Target, an ImmA/IrrE family metallo-endopeptidase from Weissella (possibly a single domain of it): MNETLIVGGTPYEVIEVEVIDNDPMIWGQTVYEKHQLLIKQGLDDVRKRQTIIHELLHAIFFESGYAEHEEEMVNRLGITLSAIKLVKENDTPETGMSDSELISFGF

Starting binder, a 125-residue nanobody: DVQLVESGGGLVQPGGSLRLSCAASGRPIEYRNMGWFRQAPGKAREFVVAIDFFGNIEDAVSLEGRFTISRDNAKNTVYLQINSLRPEDTAVYYCASGVKGHIGSLASPSQYDYWGQGTLVTVSS

Predicted starting complex, target first:
Amino acid sequence: MNETLIVGGTPYEVIEVEVIDNDPMIWGQTVYEKHQLLIKQGLDDVRKRQTIIHELLHAIFFESGYAEHEEEMVNRLGITLSAIKLVKENDTPETGMSDSELISFGF
Amino acid sequence: DVQLVESGGGLVQPGGSLRLSCAASGRPIEYRNMGWFRQAPGKAREFVVAIDFFGNIEDAVSLEGRFTISRDNAKNTVYLQINSLRPEDTAVYYCASGVKGHIGSLASPSQYDYWGQGTLVTVSS
């Protein structure tokens, strides 16, 4: 079952595929006309999360009216976004922070 | 508008070590993929090691433990540390930088927009 991200009111499907554009070295792609974020199968959890964030940023820019946007800007925001975490008043980390906890707020 | 200048190549003996530098100008390397490739005489260019803008490192050759990439964002410079040098490591070493629009394996030359002129490493007794 695919996951769905609502981006500015538009549903995007996150779809794992064996290969993107017949190029096994591509890990992610945003397909604006189909509202799809394609993610290559077999990425480890860290790479998969980083790839989804990168493609999500492309969709965010597009849905916000920036159909053209610089890749370096996507990279800058992606680095920052990947590190966002919600810290609640009573949260005390007992062990390391998991990727699930970092994504739990709708990324 | 990114310029890359490699340095640190030279003649070394087998078993020795060498550190190559790649000084970048024009754009900060901290938001770019940075990689090292090499080309031996009569052979195709091959991927050595790279670091992406998230800080992930990718090795694409069976040279584990001998080739280490690092970067110094304040100096806008990446390094290649080569240990336990062997004659087959003789090659021109190239630094590459990129910010391509699709995320993917750093072993692909298509991930890189700019290339240095290379620095020669010769391993001989």

The site combines a target loop and strand, M25 to G28, with a largely helical surface that includes R47, Q50, T51, H54, E71, E72, N75, R76, G78 and I79. Numbering is sequential along each chain rather than by an antibody scheme, and residues belong to the binder unless marked as the target's. All structures and outcomes are computed, and nothing has been tested at the bench.

In the starting design, CDR1 forms a salt bridge from R27 to target E72 and packs Y31 against the neighboring helical surface. CDR2 engages target R47 through D52 and N56, and target I79 through F53 and F54. CDR3 lies along target M25 to G28. Each candidate is compared with the parent, the best design up to that point.

The first candidate, F54T with G104R, is predicted to be strongly damaging. In the parent, F54 of CDR2 packs against target Q50, G78 and I79, while G104 of CDR3 only grazes target M25, I26 and W27. The candidate has no reliable binding pose. Threonine offers less packing surface and arginine may crowd the loop, but the two effects cannot be separated.

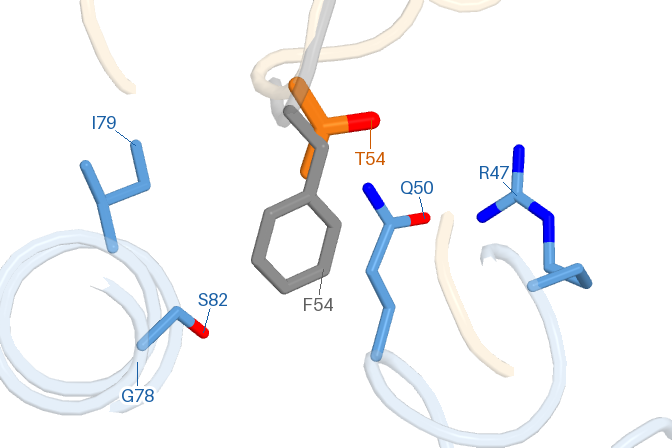
F54T near target Q50, G78 and I79, with the old side chain in gray, the new one in orange and target residues in blue. Here and below, any dashes link polar atoms that lie close in one sampled model; the description keeps to bonds found in a majority of the models.

R32L with N56D is also predicted to be strongly damaging, and its position on the target is unresolved. R32 of CDR1 had marginal contact with target E72, whereas N56 packed on target R47 and hydrogen-bonded to target Q50. Leucine removes a positive charge near a glutamate, and aspartate lacks asparagine's hydrogen-bond donor. Either change could be responsible.

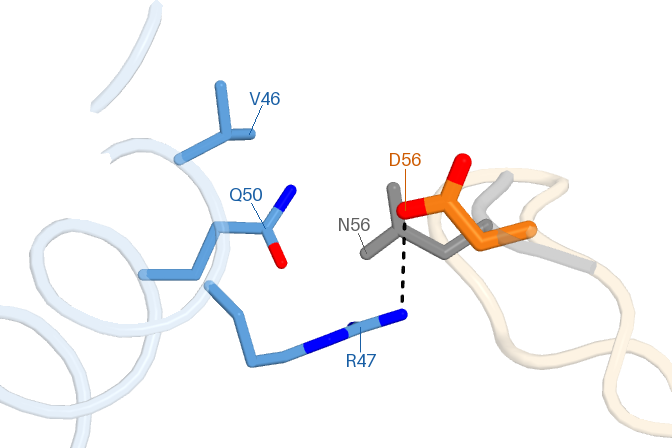
N56D with target V46, R47 and Q50.

Pairing D52R with F54L is predicted to be highly damaging. D52 formed a salt bridge with target R47, so the edit puts a positive charge where a negative one was paired, while leucine removes the ring at 54. No dependable pose emerges. Repulsion is a plausible cause, though it is not tested alone.

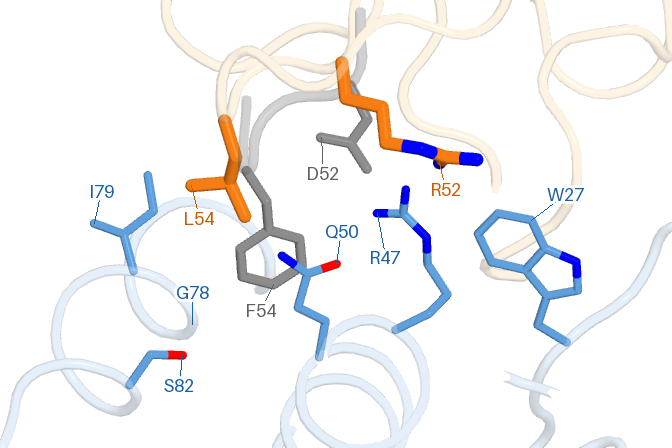
F54L and D52R with target R47, Q50, G78 and I79.

For R32I with G104P, the prediction is again severely damaging, with no credible placement. Both original residues made only light contact, R32 with target E72 and G104 with the target loop. Proline restricts the backbone and could disturb the flanking I103 and S105, whose backbones hydrogen-bond to those of target W27 and M25, respectively.

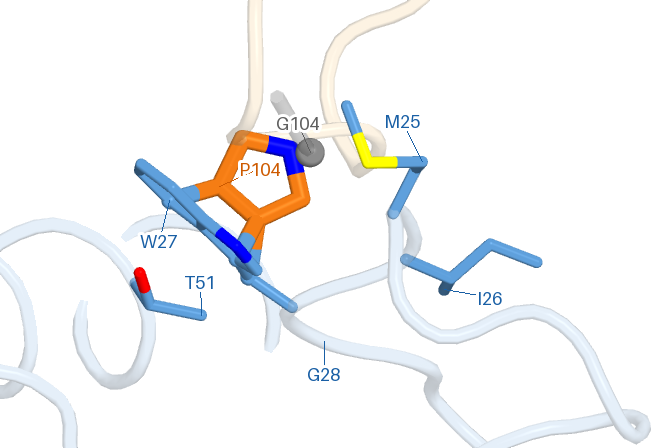
G104P beside target M25, I26, W27 and G28.

P28Y with G101Y is predicted to be damaging. P28 of CDR1 brushed target E72 and R76, and G101 of CDR3 brushed target E71. The tyrosine variant cannot be placed with confidence. Large rings might alter the shape of either loop, but such faint original contacts do not explain the result.

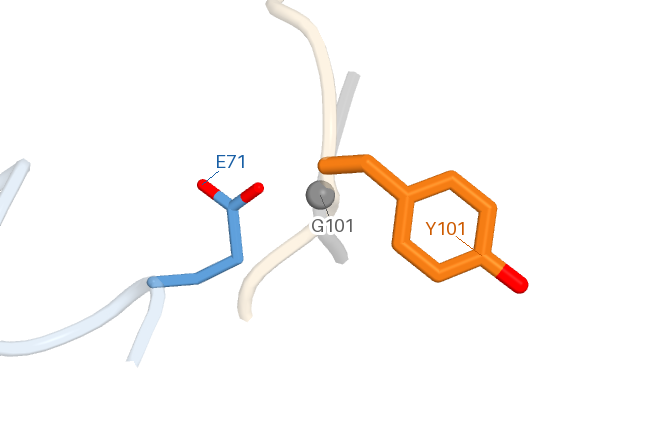
G101Y next to target E71.

On its own, N56G is predicted to be damaging. Glycine has no side chain to pack against target R47 or hydrogen-bond to target Q50, and the pose becomes uncertain. Because this is a single edit, it ties the loss to position 56, probably through those contacts or through added flexibility in CDR2.

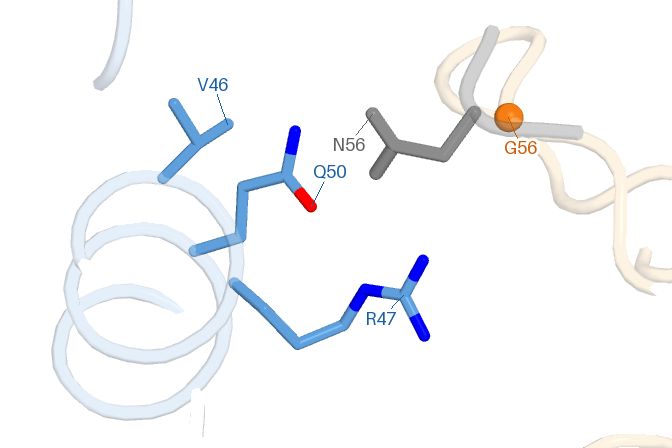
N56G with target V46, R47 and Q50.

The combination of P28L and Y31R is predicted to be strongly damaging and yields no trustworthy pose. P28 was peripheral, but Y31 packed on target E72, R76 and I79 and made a backbone hydrogen bond to target N75. Arginine would replace that aromatic surface with a positive charge near target R76, a likely problem, although P28L may contribute.

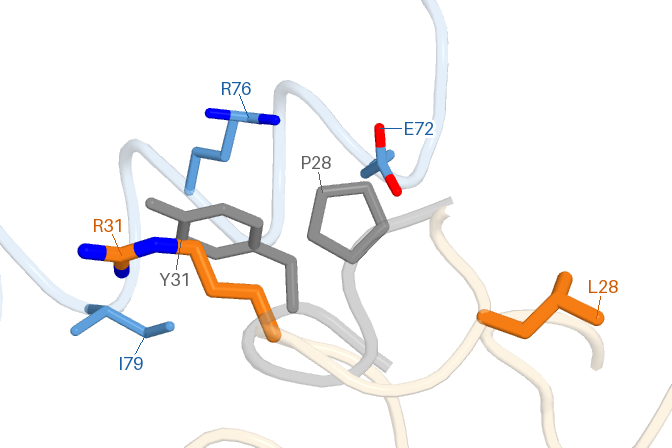
Y31R and P28L, laid onto the parent's pose, with target E72, R76 and I79.

G101S is predicted to be advantageous. Where glycine scarcely reached target E71, serine packs against it, and the residue gains backbone hydrogen bonds to target H54 and H58. A small side chain may fill space and steady CDR3 without crowding it. This candidate becomes the parent.

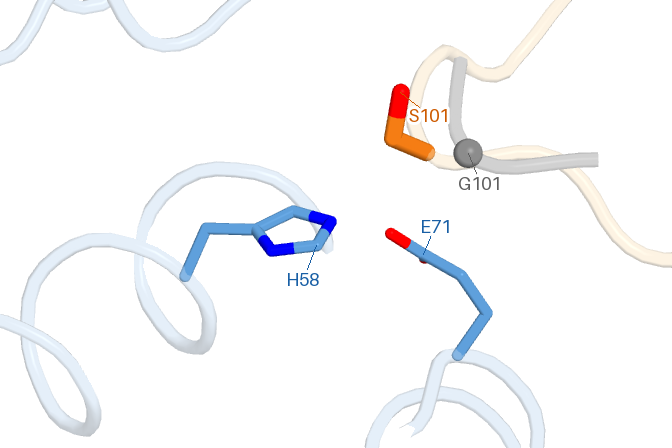
G101S with target H58 and E71.

At the same position, S101A is predicted to be tolerated, with essentially no change. Alanine keeps the packing on target E71 but loses the hydrogen bonds to target H54 and H58. Neither those bonds nor the hydroxyl therefore appears essential, and a small side chain may be enough. The parent keeps serine.

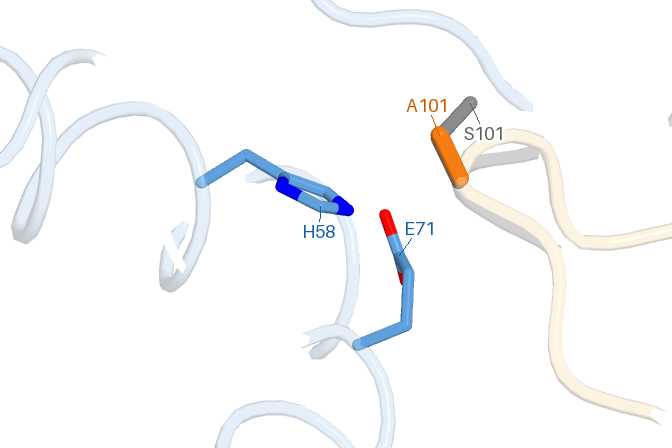
S101A with target H58 and E71.

Together, E58D and K100G are predicted to be advantageous. E58 of CDR2 only skimmed target W27, whereas the shorter D58 forms a salt bridge with target R47. K100 lightly touched target H54 and E71, and glycine retains only the latter contact. Elsewhere in CDR3, H102 gains a hydrogen bond to target Q29 and I103 gains packing on target G28, while S101 loses its bonds to the target histidines. The new charge pair and a resettled loop could each help. Both edits are carried forward.

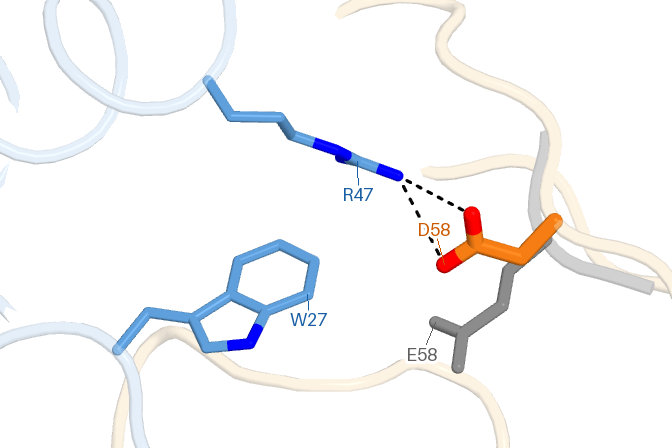
E58D with target W27 and R47.

P28T with V99S is predicted to be damaging. Threonine remains at the fringe of target R76, as proline was. In CDR3, V99 packed on target E71, while serine packs on target E72 instead. The smaller, polar side chain may fit less snugly, or CDR1 may miss proline's rigidity.

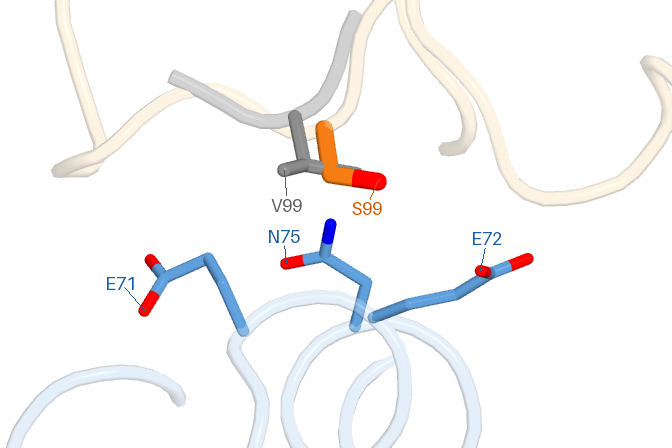
V99S with target E71, E72 and N75.

The prediction for F54H with N56K is likewise damaging. Histidine preserves packing on target Q50 and I79 but loses target G78. Lysine still packs on target R47, yet it brings a like charge close to that arginine and gives up the hydrogen bond to target Q50. Both changes offer reasonable explanations for the decline.

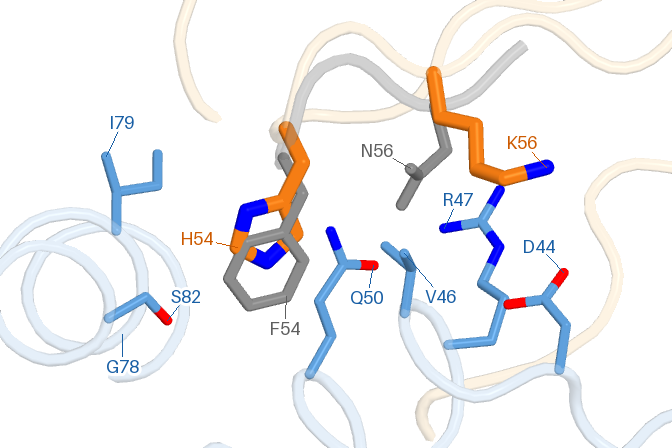
F54H and N56K with target R47, Q50, G78 and I79.

G100F with H102F is predicted to be severely damaging, leaving no well-defined pose. G100 made slight contact with target E71, and H102 packed on target I26 and Q29 and hydrogen-bonded to the latter. Phenylalanine cannot make that side-chain bond, and added bulk at 100 may prevent CDR3 from seating.

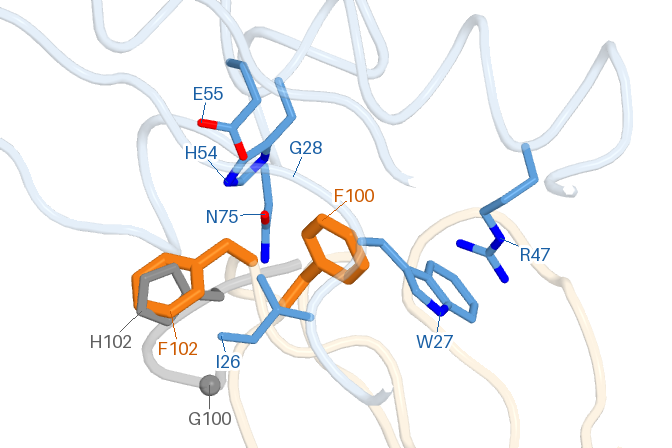
H102F and G100F with target I26, W27, H54 and N75.

D58S combined with G104S is predicted to be highly damaging. Serine at 58 removes the charge that paired with target R47, and serine at 104 adds a side chain where glycine just met target M25 to W27. The complex is no longer modelled reliably. Even a small substitution could matter if the loop needs glycine's backbone freedom, but the lost salt bridge is an equally reasonable cause.

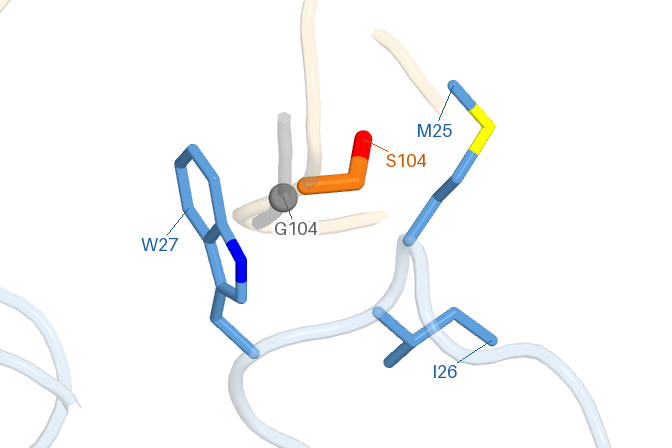
G104S beside target M25, I26 and W27.

F54P with I103F is predicted to be strongly damaging, again without a convincing pose. Proline removes the ring that lay on target Q50, G78 and I79 and constrains CDR2. I103 packed among target W27, G28, T51 and H54, with a backbone hydrogen bond to that tryptophan. This space may be too tight for phenylalanine.

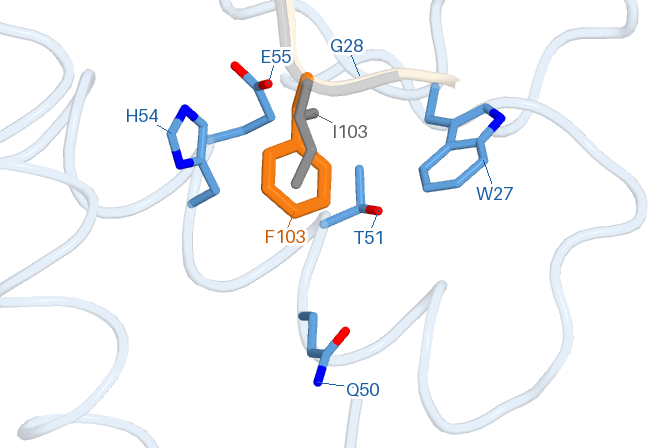
I103F among target W27, G28, T51 and H54.

Introducing S101R and G104Y is predicted to be damaging. S101 now only grazes target E71 in the parent, and arginine adds merely a light touch on target H58. Y104 does pack on target I26, but D52 loses its salt bridge with target R47 and I103 loses its packing on target G28. The larger residues appear to gain local contact by displacing more useful interactions.

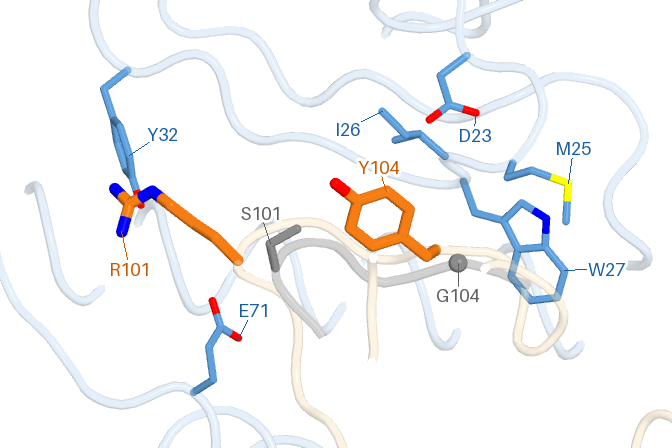
G104Y and S101R with target M25, I26, W27 and E71.

R32Q with F53Y is predicted to be advantageous. R32, which forms a salt bridge with target E72 in this parent, gives way to a glutamine that hydrogen-bonds to the same residue. Y53 retains phenylalanine's packing on target N75 and I79 and adds hydrogen bonds to target H54 and N75, although F54 loses contact with target I79. The added hydroxyl plausibly satisfies polar groups beside the ring, but neither edit is tested alone. Both are kept.

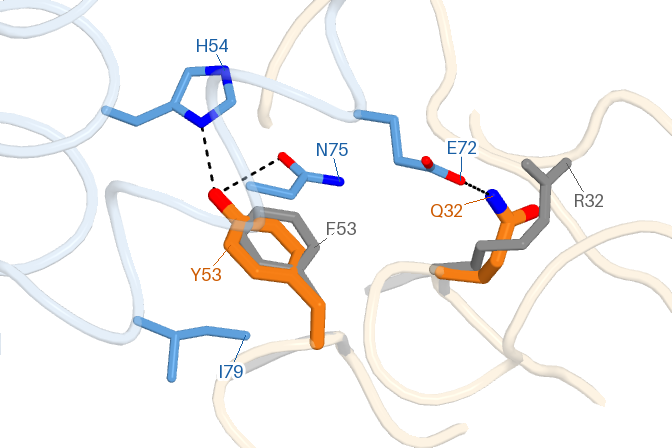
F53Y and R32Q with target H54, E72, N75 and I79.

This candidate is the best overall, carrying R32Q, F53Y, E58D, K100G and G101S. It is predicted to be far better than the starting design, and its modelled interface is moderately confident.

Final sequence: DVQLVESGGGLVQPGGSLRLSCAASGRPIEYQNMGWFRQAPGKAREFVVAIDYFGNIDDAVSLEGRFTISRDNAKNTVYLQINSLRPEDTAVYYCASGVGSHIGSLASPSQYDYWGQGTLVTVSS

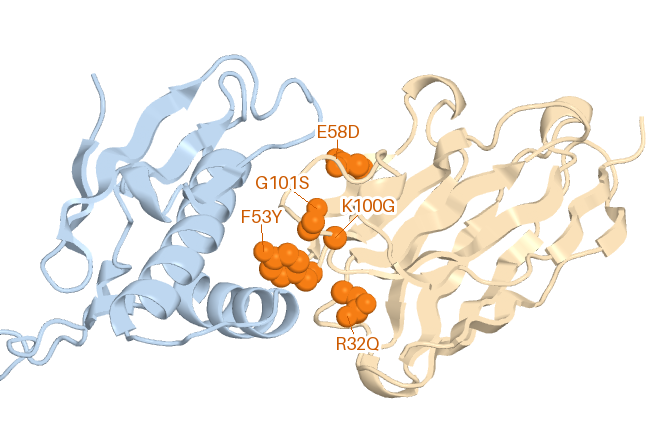
The final complex, with the target in pale blue, the binder in pale orange and side chains that differ from the start as orange spheres.

The predictions favor a binder that meets target R47 with aspartates at 52 and 58 and keeps N56 for packing there and hydrogen bonding to target Q50. The helical surface from target E72 to I79 suits aromatic residues: Y31, F54 and a Y53 whose hydroxyl can reach polar partners. Target E72 is served by R27 and a polar residue at 32, with V99 packing on target E71 and E72. In CDR3, the favored arrangement has glycine at 100 and 104, serine or alanine at 101, H102 on target I26, and I103 and S105 pairing their backbones with the target loop.

The predictions disfavor removing the side chain at 56, placing positive charge near target R47, replacing Y31 or F54, putting aliphatic residues at 32 and adding bulk from 100 to 104. Only the first of these comes from an isolated edit, so the others are inferences from paired changes.